Researcher: How does the starting nanobody sit on its target, an archaeal pyridoxamine 5'-phosphate oxidase family protein?

Target: MDVQKIPAMERKEYDAFIANQYMSRIAFKGDYPYVAPFLYVFNGKFIYFLSTRYGKKVELVKSDPQVAVEIEDYSSDMSEYRFVTLQGCINEVDNASEKLEVRQMFIELIRKNNLSPNILAALGHSPQDPLESLLKEETSIVWKLVDVQEIVALKSS

Starting design: QVQLQESGGGLVQAGGSLRLSCTYSGQIGGFNSVGWFRQAPGKERETVATIGDGGSRKQYADAVKGRFTISRDNAKDTVYLEMNSLKPEDTAVYYCASVIRINGSYLVENWGQGTQVTVSS

Predicted complex (target, then binder):
């Protein structure tokens, strides 16, 4: 693992950073690397995603759950930036109460940030349905990032 | 806020086996591993083995590969270290810890109190 030369974030900084963002990118293993964007929620301990039930990303996770997750924020002139990469594994959440709590966190994320209903399609749900449709499991699955083996957390000076 | 407590140490003859347990209170997050570390008299504390939250990612120091096995039981909030084929050089105080690997280094967030393992020849 390469060590970056730019300043590192301290624990409090990257926890706060992760808690205050909602867009990530997940890199999946395949014949070629595959990267797709994901909204996420963070409860202070775990990062969670919603995935559609089918597609290339689901097949790749079943083949090899090892992923890299990247979260970033930056000013338009790059005078301020923060980058976090986490290497870990994607697990499907099976516990009913955990799934419900996570789906409620996605509802709150959308309300709190005034996100467009169009985001529901990216989460495997219909933009025409009420936001509470996110509580239904028919078209989406809850993923959890676990077994994090390396974090790289860097910032502008 | 996470507290870790080791048990299972003791005296054993070379070639013998011991099982160490680490029970933790509080929630260990998905960024954390639990690790076993050891410190022999006059030596620096060193990593023995680590295990991730999901239980599949395990790492071992070269000196213990093939002899020690780390595992976890999330229902009991417990991490185990099975130590087989013990050697006198395994004699140390063994510590359980919650750790994060960040920017190429381990950051230990919480240490247990330690448990003595003594291997007689």
């Amino acid at each position: 693992m390469d060590v970056q030369k730019i300043p590192a974030m301290e624990r409090k900084e990257y926890d706060a950073f992760i808690a205050n963002q909602y867009m990530s990118r997940i890199a999946f293993k395949g014949d070629y690397p595959y990267v797709a964007p994901f909204l996420y929620v963070f409860n202070g301990k775990f990062i969670y995603f919603l995935s559609t039930r089918y597609g290339k990303k689901v097949e790749l996770v079943k083949s090899d759950p090892q992923v890299a997750v990247e979260i970033e924020d930056y000013s338009s002139d790059m005078s301020e930036y923060r980058f976090v990469t986490l290497q870990g594994c994607i697990n499907e959440v099976d516990n009913a109460s955990e799934k419900l709590e996570v789906r409620q966190m996605f509802i709150e994320l959308i309300r709190k940030n005034n996100l467009s209903p169009n985001i529901l399609a990216a989460l495997g749900h219909s933009p025409q349905d009420p936001l509470e449709s996110l509580l239904k499991e028919e078209t989406s699955i809850v993923w959890k990032l676990v077994d994090v083996q390396e974090i790289v957390a860097l910032k502008s000076s | 806020q996470v507290q870790l407590q080791e048990s299972g140490g003791g005296l054993v003859q070379a070639g013998g086996s011991l099982r160490l347990s680490c029970t933790y209170s509080g929630q260990i997050g998905g960024f954390n591993s639990v690790g076993w570390f050891r410190q022999a008299p006059g030596k620096e504390r060193e990593t023995v083995a680590t295990i991730g939250d999901g239980g599949s990612r395990k790492q071992y120091a070269d000196a213990v590969k093939g002899r020690f096995t780390i595992s976890r039981d999330n229902a009991k909030d417990t991490v185990y270290l099975e130590m087989n084929s013990l050697k006198p050089e395994d004699t140390a105080v063994y510590y359980c810890a919650s750790v994060i690997r960040i920017n190429g280094s381990y950051l230990v967030e919480n240490w247990g109190q330690g448990t003595q393992v003594t291997v007689s020849s």

Modeller: All structures and binding changes here are computed predictions, not measurements. Numbering runs sequentially along each chain, without an antibody scheme.

The binder's CDR1 sets Phe31 among target Tyr14, Ile18, Phe42, Ile47, Leu86 and Ile151. CDR2 hydrogen-bonds to target Asp147. CDR3 pairs with the backbone of target Ile151, while its Arg101 and Glu109 form salt bridges with target Glu150 and Arg11, respectively.

Researcher: The first step is p.Gly54Ser in CDR2. Would you agree or disagree that it makes a better binder?

Modeller: Agree, it is predicted to bind better. Ser54 keeps the backbone hydrogen bond to target Asp147 and adds one through its hydroxyl, which probably explains the gain. This becomes the working design.

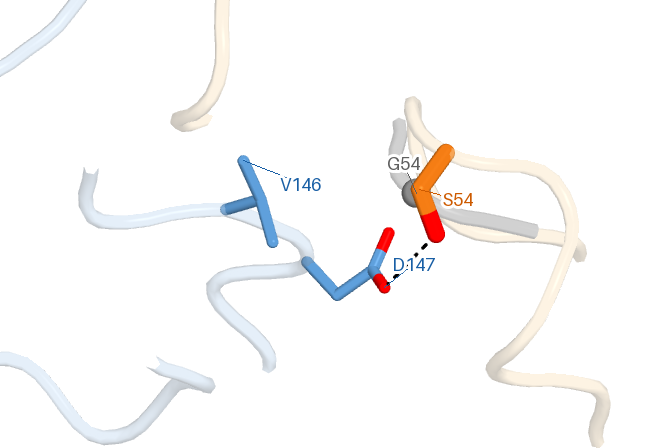
The p.Gly54Ser edit, old residue in gray and new in orange, with target Val146 and Asp147 in blue. Each close-up shows one of several predicted models, with close polar atoms joined by dashes; the discussion ignores those that don't recur across predictions.

Researcher: Is p.Asp53Val, next door, harmful or helpful?

Modeller: Neither; the prediction is roughly neutral. Valine gives up a hydrogen bond to the backbone of target Asp147, but removes a like-charge pairing and touches target Val146. These effects may cancel. Asp53 stays.

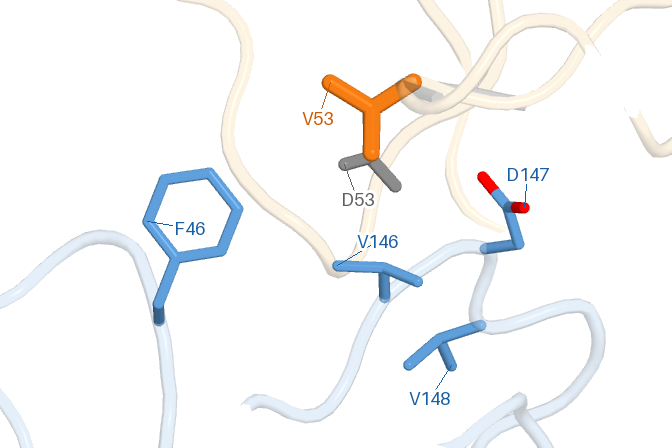
The p.Asp53Val edit with target Phe46, Val146 and Asp147.

Researcher: After p.Phe31Val in CDR1, does binding go down?

Modeller: Yes, predicted binding falls steeply, and no reliable pose emerges. Valine is probably too short to fill the hydrophobic patch around target Ile18, Phe42 and Leu86 as the ring does.

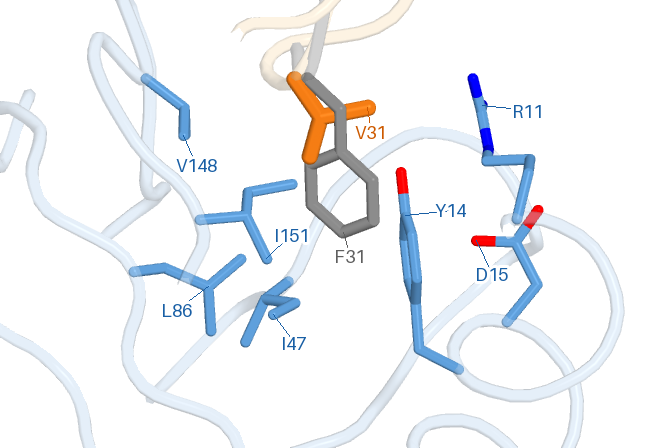
The p.Phe31Val edit with target Tyr14, Ile47, Leu86 and Ile151.

Researcher: Tell me whether p.Gly55Glu in CDR2 affects binding.

Modeller: It seems to: modelled binding weakens. Gly55 only grazes target Asp147, and glutamate finds no lasting partner. The contacts don't explain the loss, though extra negative charge near that aspartate may be unwelcome.

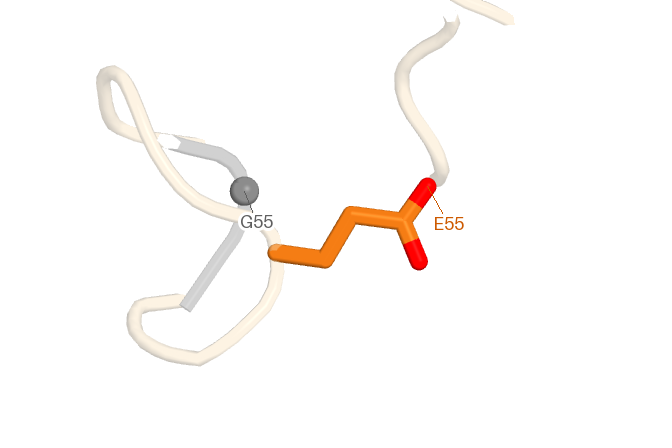
The p.Gly55Glu edit, with no target residue near enough to draw.

Researcher: Would skipping p.Asp53Asn/p.Arg101Tyr/p.Ile102Met/p.Asn103Ile mean missing a better binder?

Modeller: No, predicted binding declines sharply, and the variant cannot be placed with confidence. Besides altering CDR2, it removes the CDR3 side chains that pair with target Glu150, lie against target Tyr14 and Ile151, and bond to the backbone of target Ala153. No single edit can be blamed.

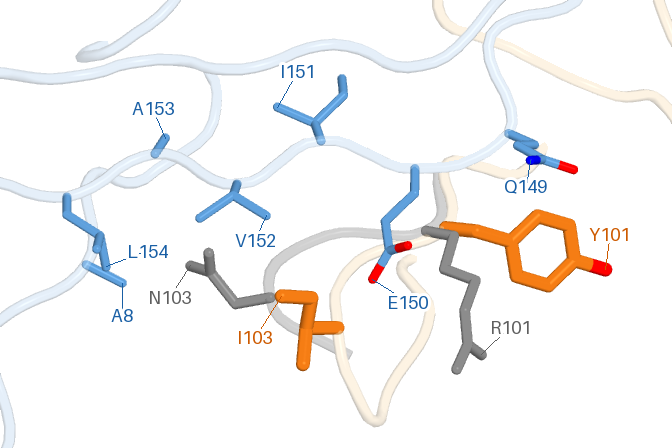
The p.Arg101Tyr/p.Asn103Ile edits with target Glu150, Ile151 and Ala153.

Researcher: Does p.Gly30Ala in CDR1 compromise recognition of the target?

Modeller: No, predicted recognition improves. Ala30 keeps the backbone hydrogen bonds to target Lys45 and Val148 and now rests against target Phe46 and Val146. The added methyl's packing seems to outweigh binder Ile100 losing touch with target Arg11. Ala30 joins Ser54 in the working design.

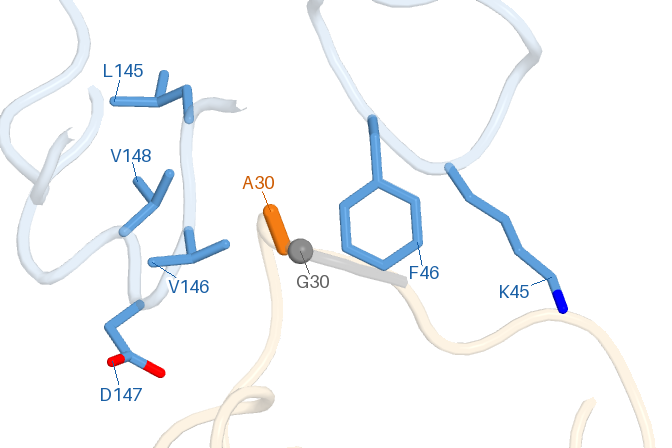
The p.Gly30Ala edit with target Lys45, Phe46, Val146 and Val148.

Researcher: Agree or disagree: p.Asp53His improves on the working design?

Modeller: Disagree; it is expected to bind worse. Histidine reaches target Phe46 and keeps its own backbone bond to target Asp147. It loses the side-chain bond to that residue and the contact Asp53 now has with target Val146, apparently a poor trade.

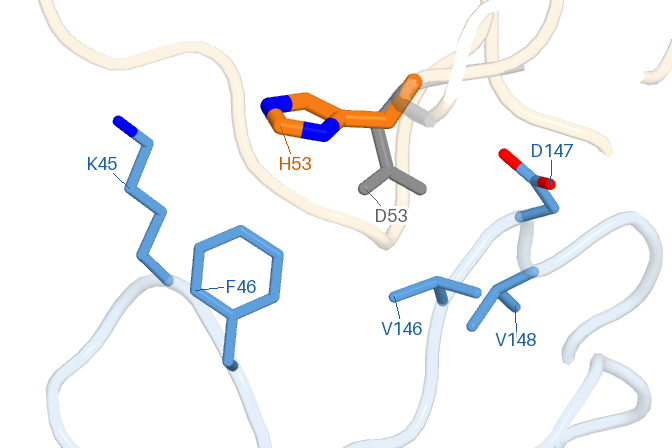
The p.Asp53His edit with target Phe46, Val146 and Asp147.

Researcher: Is p.Asp53Asn alone harmful or helpful?

Modeller: Harmful, by the prediction. Asparagine preserves the hydrogen bonding to target Asp147 without the like charge, but leaves target Val146, while binder Ile100 regains target Arg11. Removing the apparent repulsion is not enough to help.

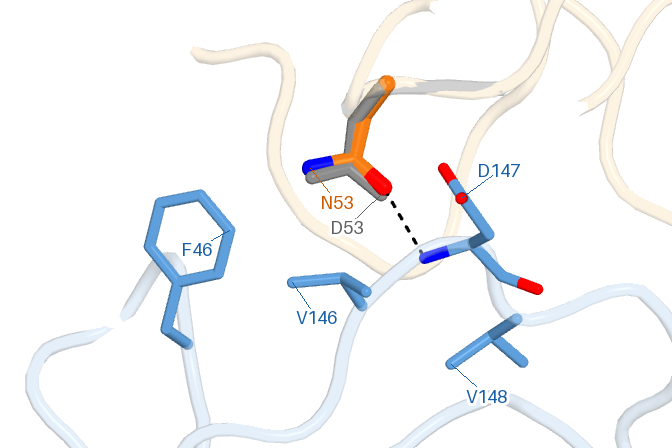
The p.Asp53Asn edit with target Val146 and Asp147.

Researcher: Does binding drop after p.Gly29Leu in CDR1?

Modeller: No, predicted binding rises instead. Gly29 merely brushes target Lys45, whereas leucine lies against target Arg11, and the loop rearranges. Binder Ile28 gains a backbone bond to target Lys45 as Ala30 loses its own and Gln27 loses contact. Binder Ala30 also bonds to target Arg11 and trades target Phe46 for Phe42. The gain may come from this whole shift. Leu29 is carried forward.

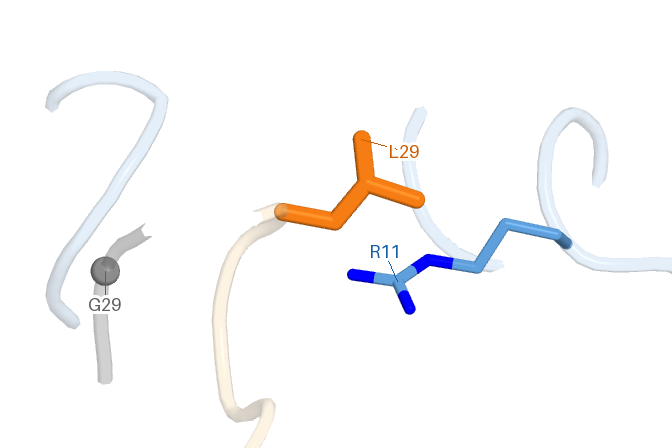
The p.Gly29Leu edit with target Arg11, the old binder laid onto the new pose.

Researcher: Tell me whether p.Asp53Gly affects binding.

Modeller: It seems to: computed binding weakens greatly, leaving no dependable pose. Glycine has no side chain to bond with the backbone of target Asp147, and it may also loosen CDR2.

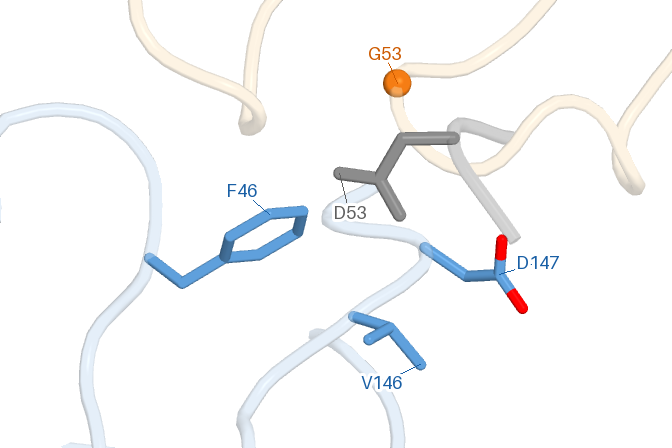
The p.Asp53Gly edit with target Phe46, Val146 and Asp147.

Researcher: Would leaving out p.Phe31Tyr mean missing a better binder?

Modeller: No, predicted binding declines heavily. Tyrosine keeps most of the ring's contacts, adds target Arg11 and Tyr14, and hydrogen-bonds to target Asp15. However, it leaves target Ile47, and binder Ile28 and Ala30 lose their new backbone bonds. Accommodating the hydroxyl may unseat the loop.

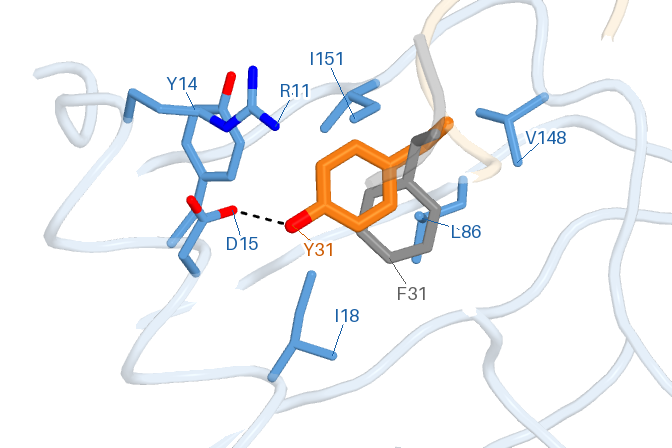
The p.Phe31Tyr edit with target Arg11, Tyr14, Asp15 and Ile18.

Researcher: Does p.Arg57Val/p.Ile100Val/p.Ile102Leu/p.Tyr106Leu, spanning CDR2 and CDR3, compromise recognition?

Modeller: No, modelled recognition improves. Val57 lies against target Asp147 and Gln149, where arginine meets target Cys89 and Asp147. Val100 keeps target Ile151 but loses target Val148, Leu102 still covers target Tyr14 and Ile151, and binder position 106 has no stable contact either way. Binder Glu109 gains a salt bridge to target Arg11 as Arg101 loses its bridge to target Glu150. The credit cannot be divided, and all four edits enter the working design.

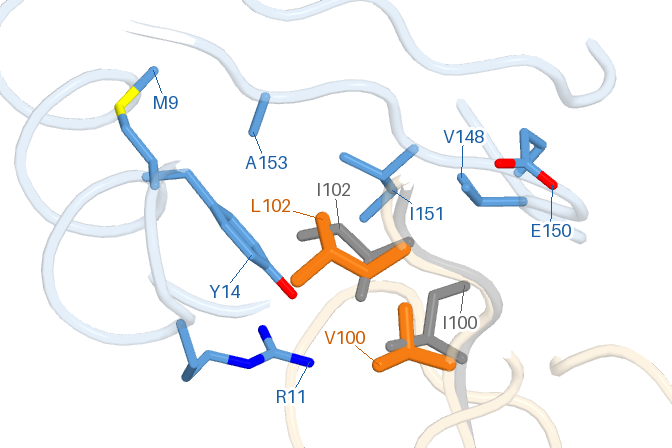
The p.Ile100Val/p.Ile102Leu edits with target Tyr14, Val148 and Ile151.

Researcher: Agree or disagree: p.Ser56Gly in CDR2 makes a better binder?

Modeller: Disagree; the prediction is about equal. Serine hardly reaches target Asp147, and the backbone hydrogen bond that glycine makes to it brings no clear benefit. Ser56 stays.

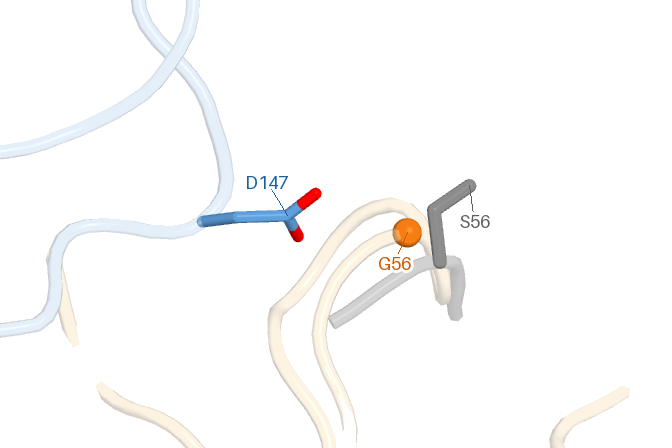
The p.Ser56Gly edit with target Asp147.

Researcher: Is p.Gly52Lys/p.Asp53Ser/p.Ser54Pro/p.Ser56Asn, all in CDR2, harmful or helpful?

Modeller: Very harmful, as modelled. Lys52 lies along target Asp147, Val148 and Gln149, and Asn56 bonds to that aspartate. But Ser53 holds it only backbone to backbone, and Pro54, lacking both a hydroxyl and an amide hydrogen, no longer bonds to it. Binder Ile28 and Val57 also lose contacts. Several edits could contribute.

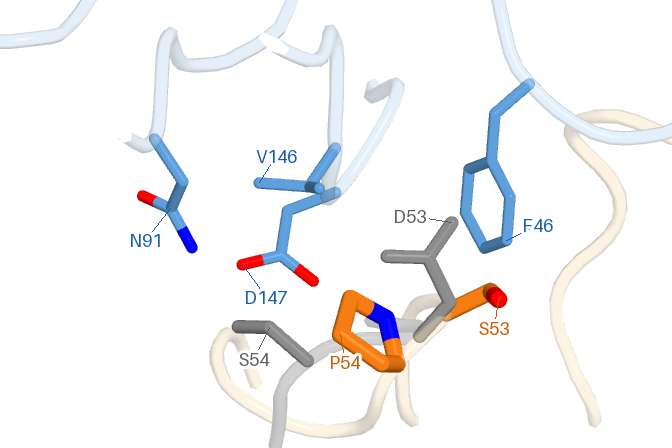
The p.Asp53Ser/p.Ser54Pro edits with target Val146 and Asp147.

Researcher: After p.Phe31Tyr/p.Gly52Ile/p.Arg101Ile/p.Gly104Asn, does binding go down?

Modeller: Yes, predicted binding drops a long way, with no trustworthy pose. Tyr31 is already unfavorable alone. The other edits add bulk beside target Asp147 and alter CDR3 residues that hold target Glu150 and Ile151, but their share is unknown.

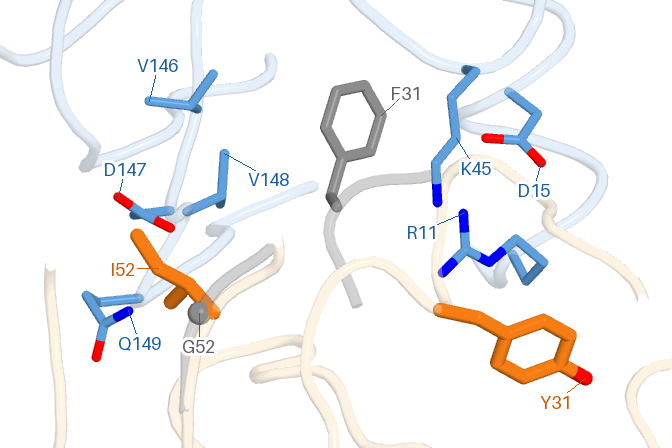
The p.Phe31Tyr/p.Gly52Ile edits with target Arg11, Asp15 and Asp147, the variant laid onto the earlier design's pose.

Researcher: Tell me whether p.Gly52Met affects binding.

Modeller: It seems to: predicted binding is far weaker. Methionine presses on target Asp147 and Gln149, where glycine makes almost no contact. Meanwhile binder Asp53 and Ser54 lose target Val146, and Val57 loses target Gln149. The bulk probably pushes its neighbors away.

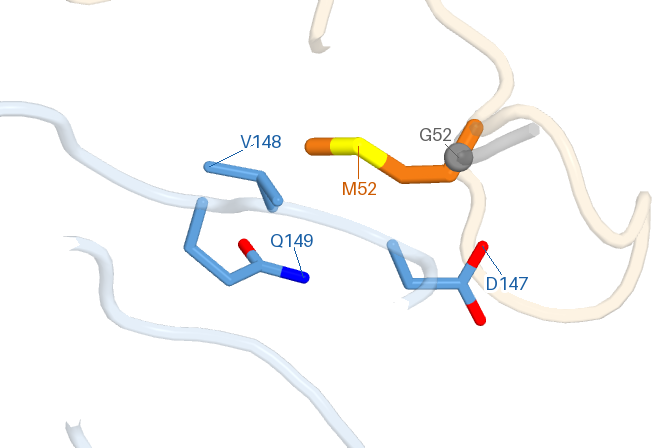
The p.Gly52Met edit with target Asp147, Val148 and Gln149.

Researcher: Would passing over p.Val57His mean missing a better binder?

Modeller: No, it is expected to bind about the same. Histidine keeps valine's contacts with target Asp147 and Gln149 and adds a hydrogen bond to the latter, which may only replace one with water. Val57 stays.

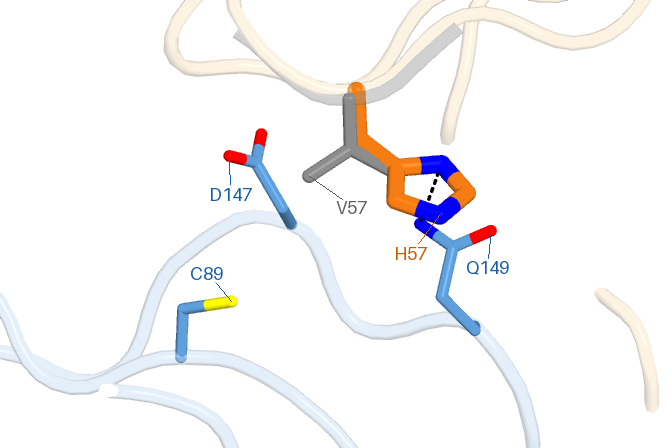
The p.Val57His edit with target Cys89, Asp147 and Gln149.

Researcher: Which design is best overall?

Modeller: The one carrying p.Gly29Leu/p.Gly30Ala/p.Gly54Ser/p.Arg57Val/p.Ile100Val/p.Ile102Leu/p.Tyr106Leu. It is predicted to bind far better than the start, with a confidently modelled interface.

Final design: QVQLQESGGGLVQAGGSLRLSCTYSGQILAFNSVGWFRQAPGKERETVATIGDSGSVKQYADAVKGRFTISRDNAKDTVYLEMNSLKPEDTAVYYCASVVRLNGSLLVENWGQGTQVTVSS

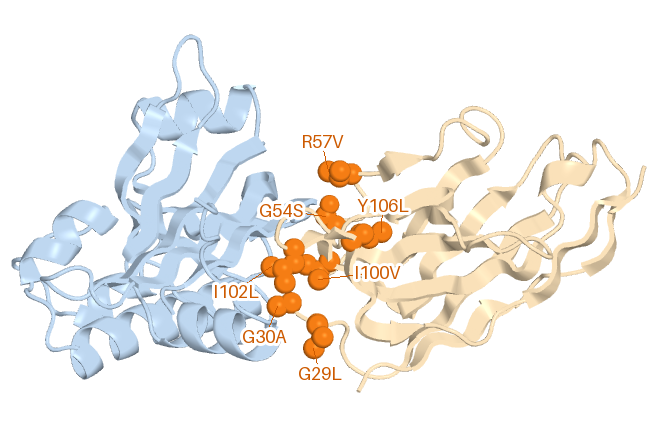
The whole final complex, target in pale blue and binder in pale orange, with side chains that differ from the start as orange spheres.

Researcher: What does this target want from a binder?

Modeller: In CDR1, the predictions favor Phe31 in the target's hydrophobic patch, supported by a small nonpolar Ala30 and a larger Leu29 against target Arg11. In CDR2, they favor glycine at 52 and 55, with Asp53 and Ser54 hydrogen-bonding to target Asp147; binder positions 56 and 57 are more tolerant. In CDR3, the favored design pairs backbones with target Ile151, covers it with aliphatic side chains at 100 and 102, and offers Glu109 to target Arg11.

They argue against shrinking Phe31 or adding a hydroxyl to it, bulk at 52, glutamate at 55, and replacing Asp53, where only valine comes out level. An extra contact is no guarantee of better predicted binding, especially when neighboring residues lose theirs.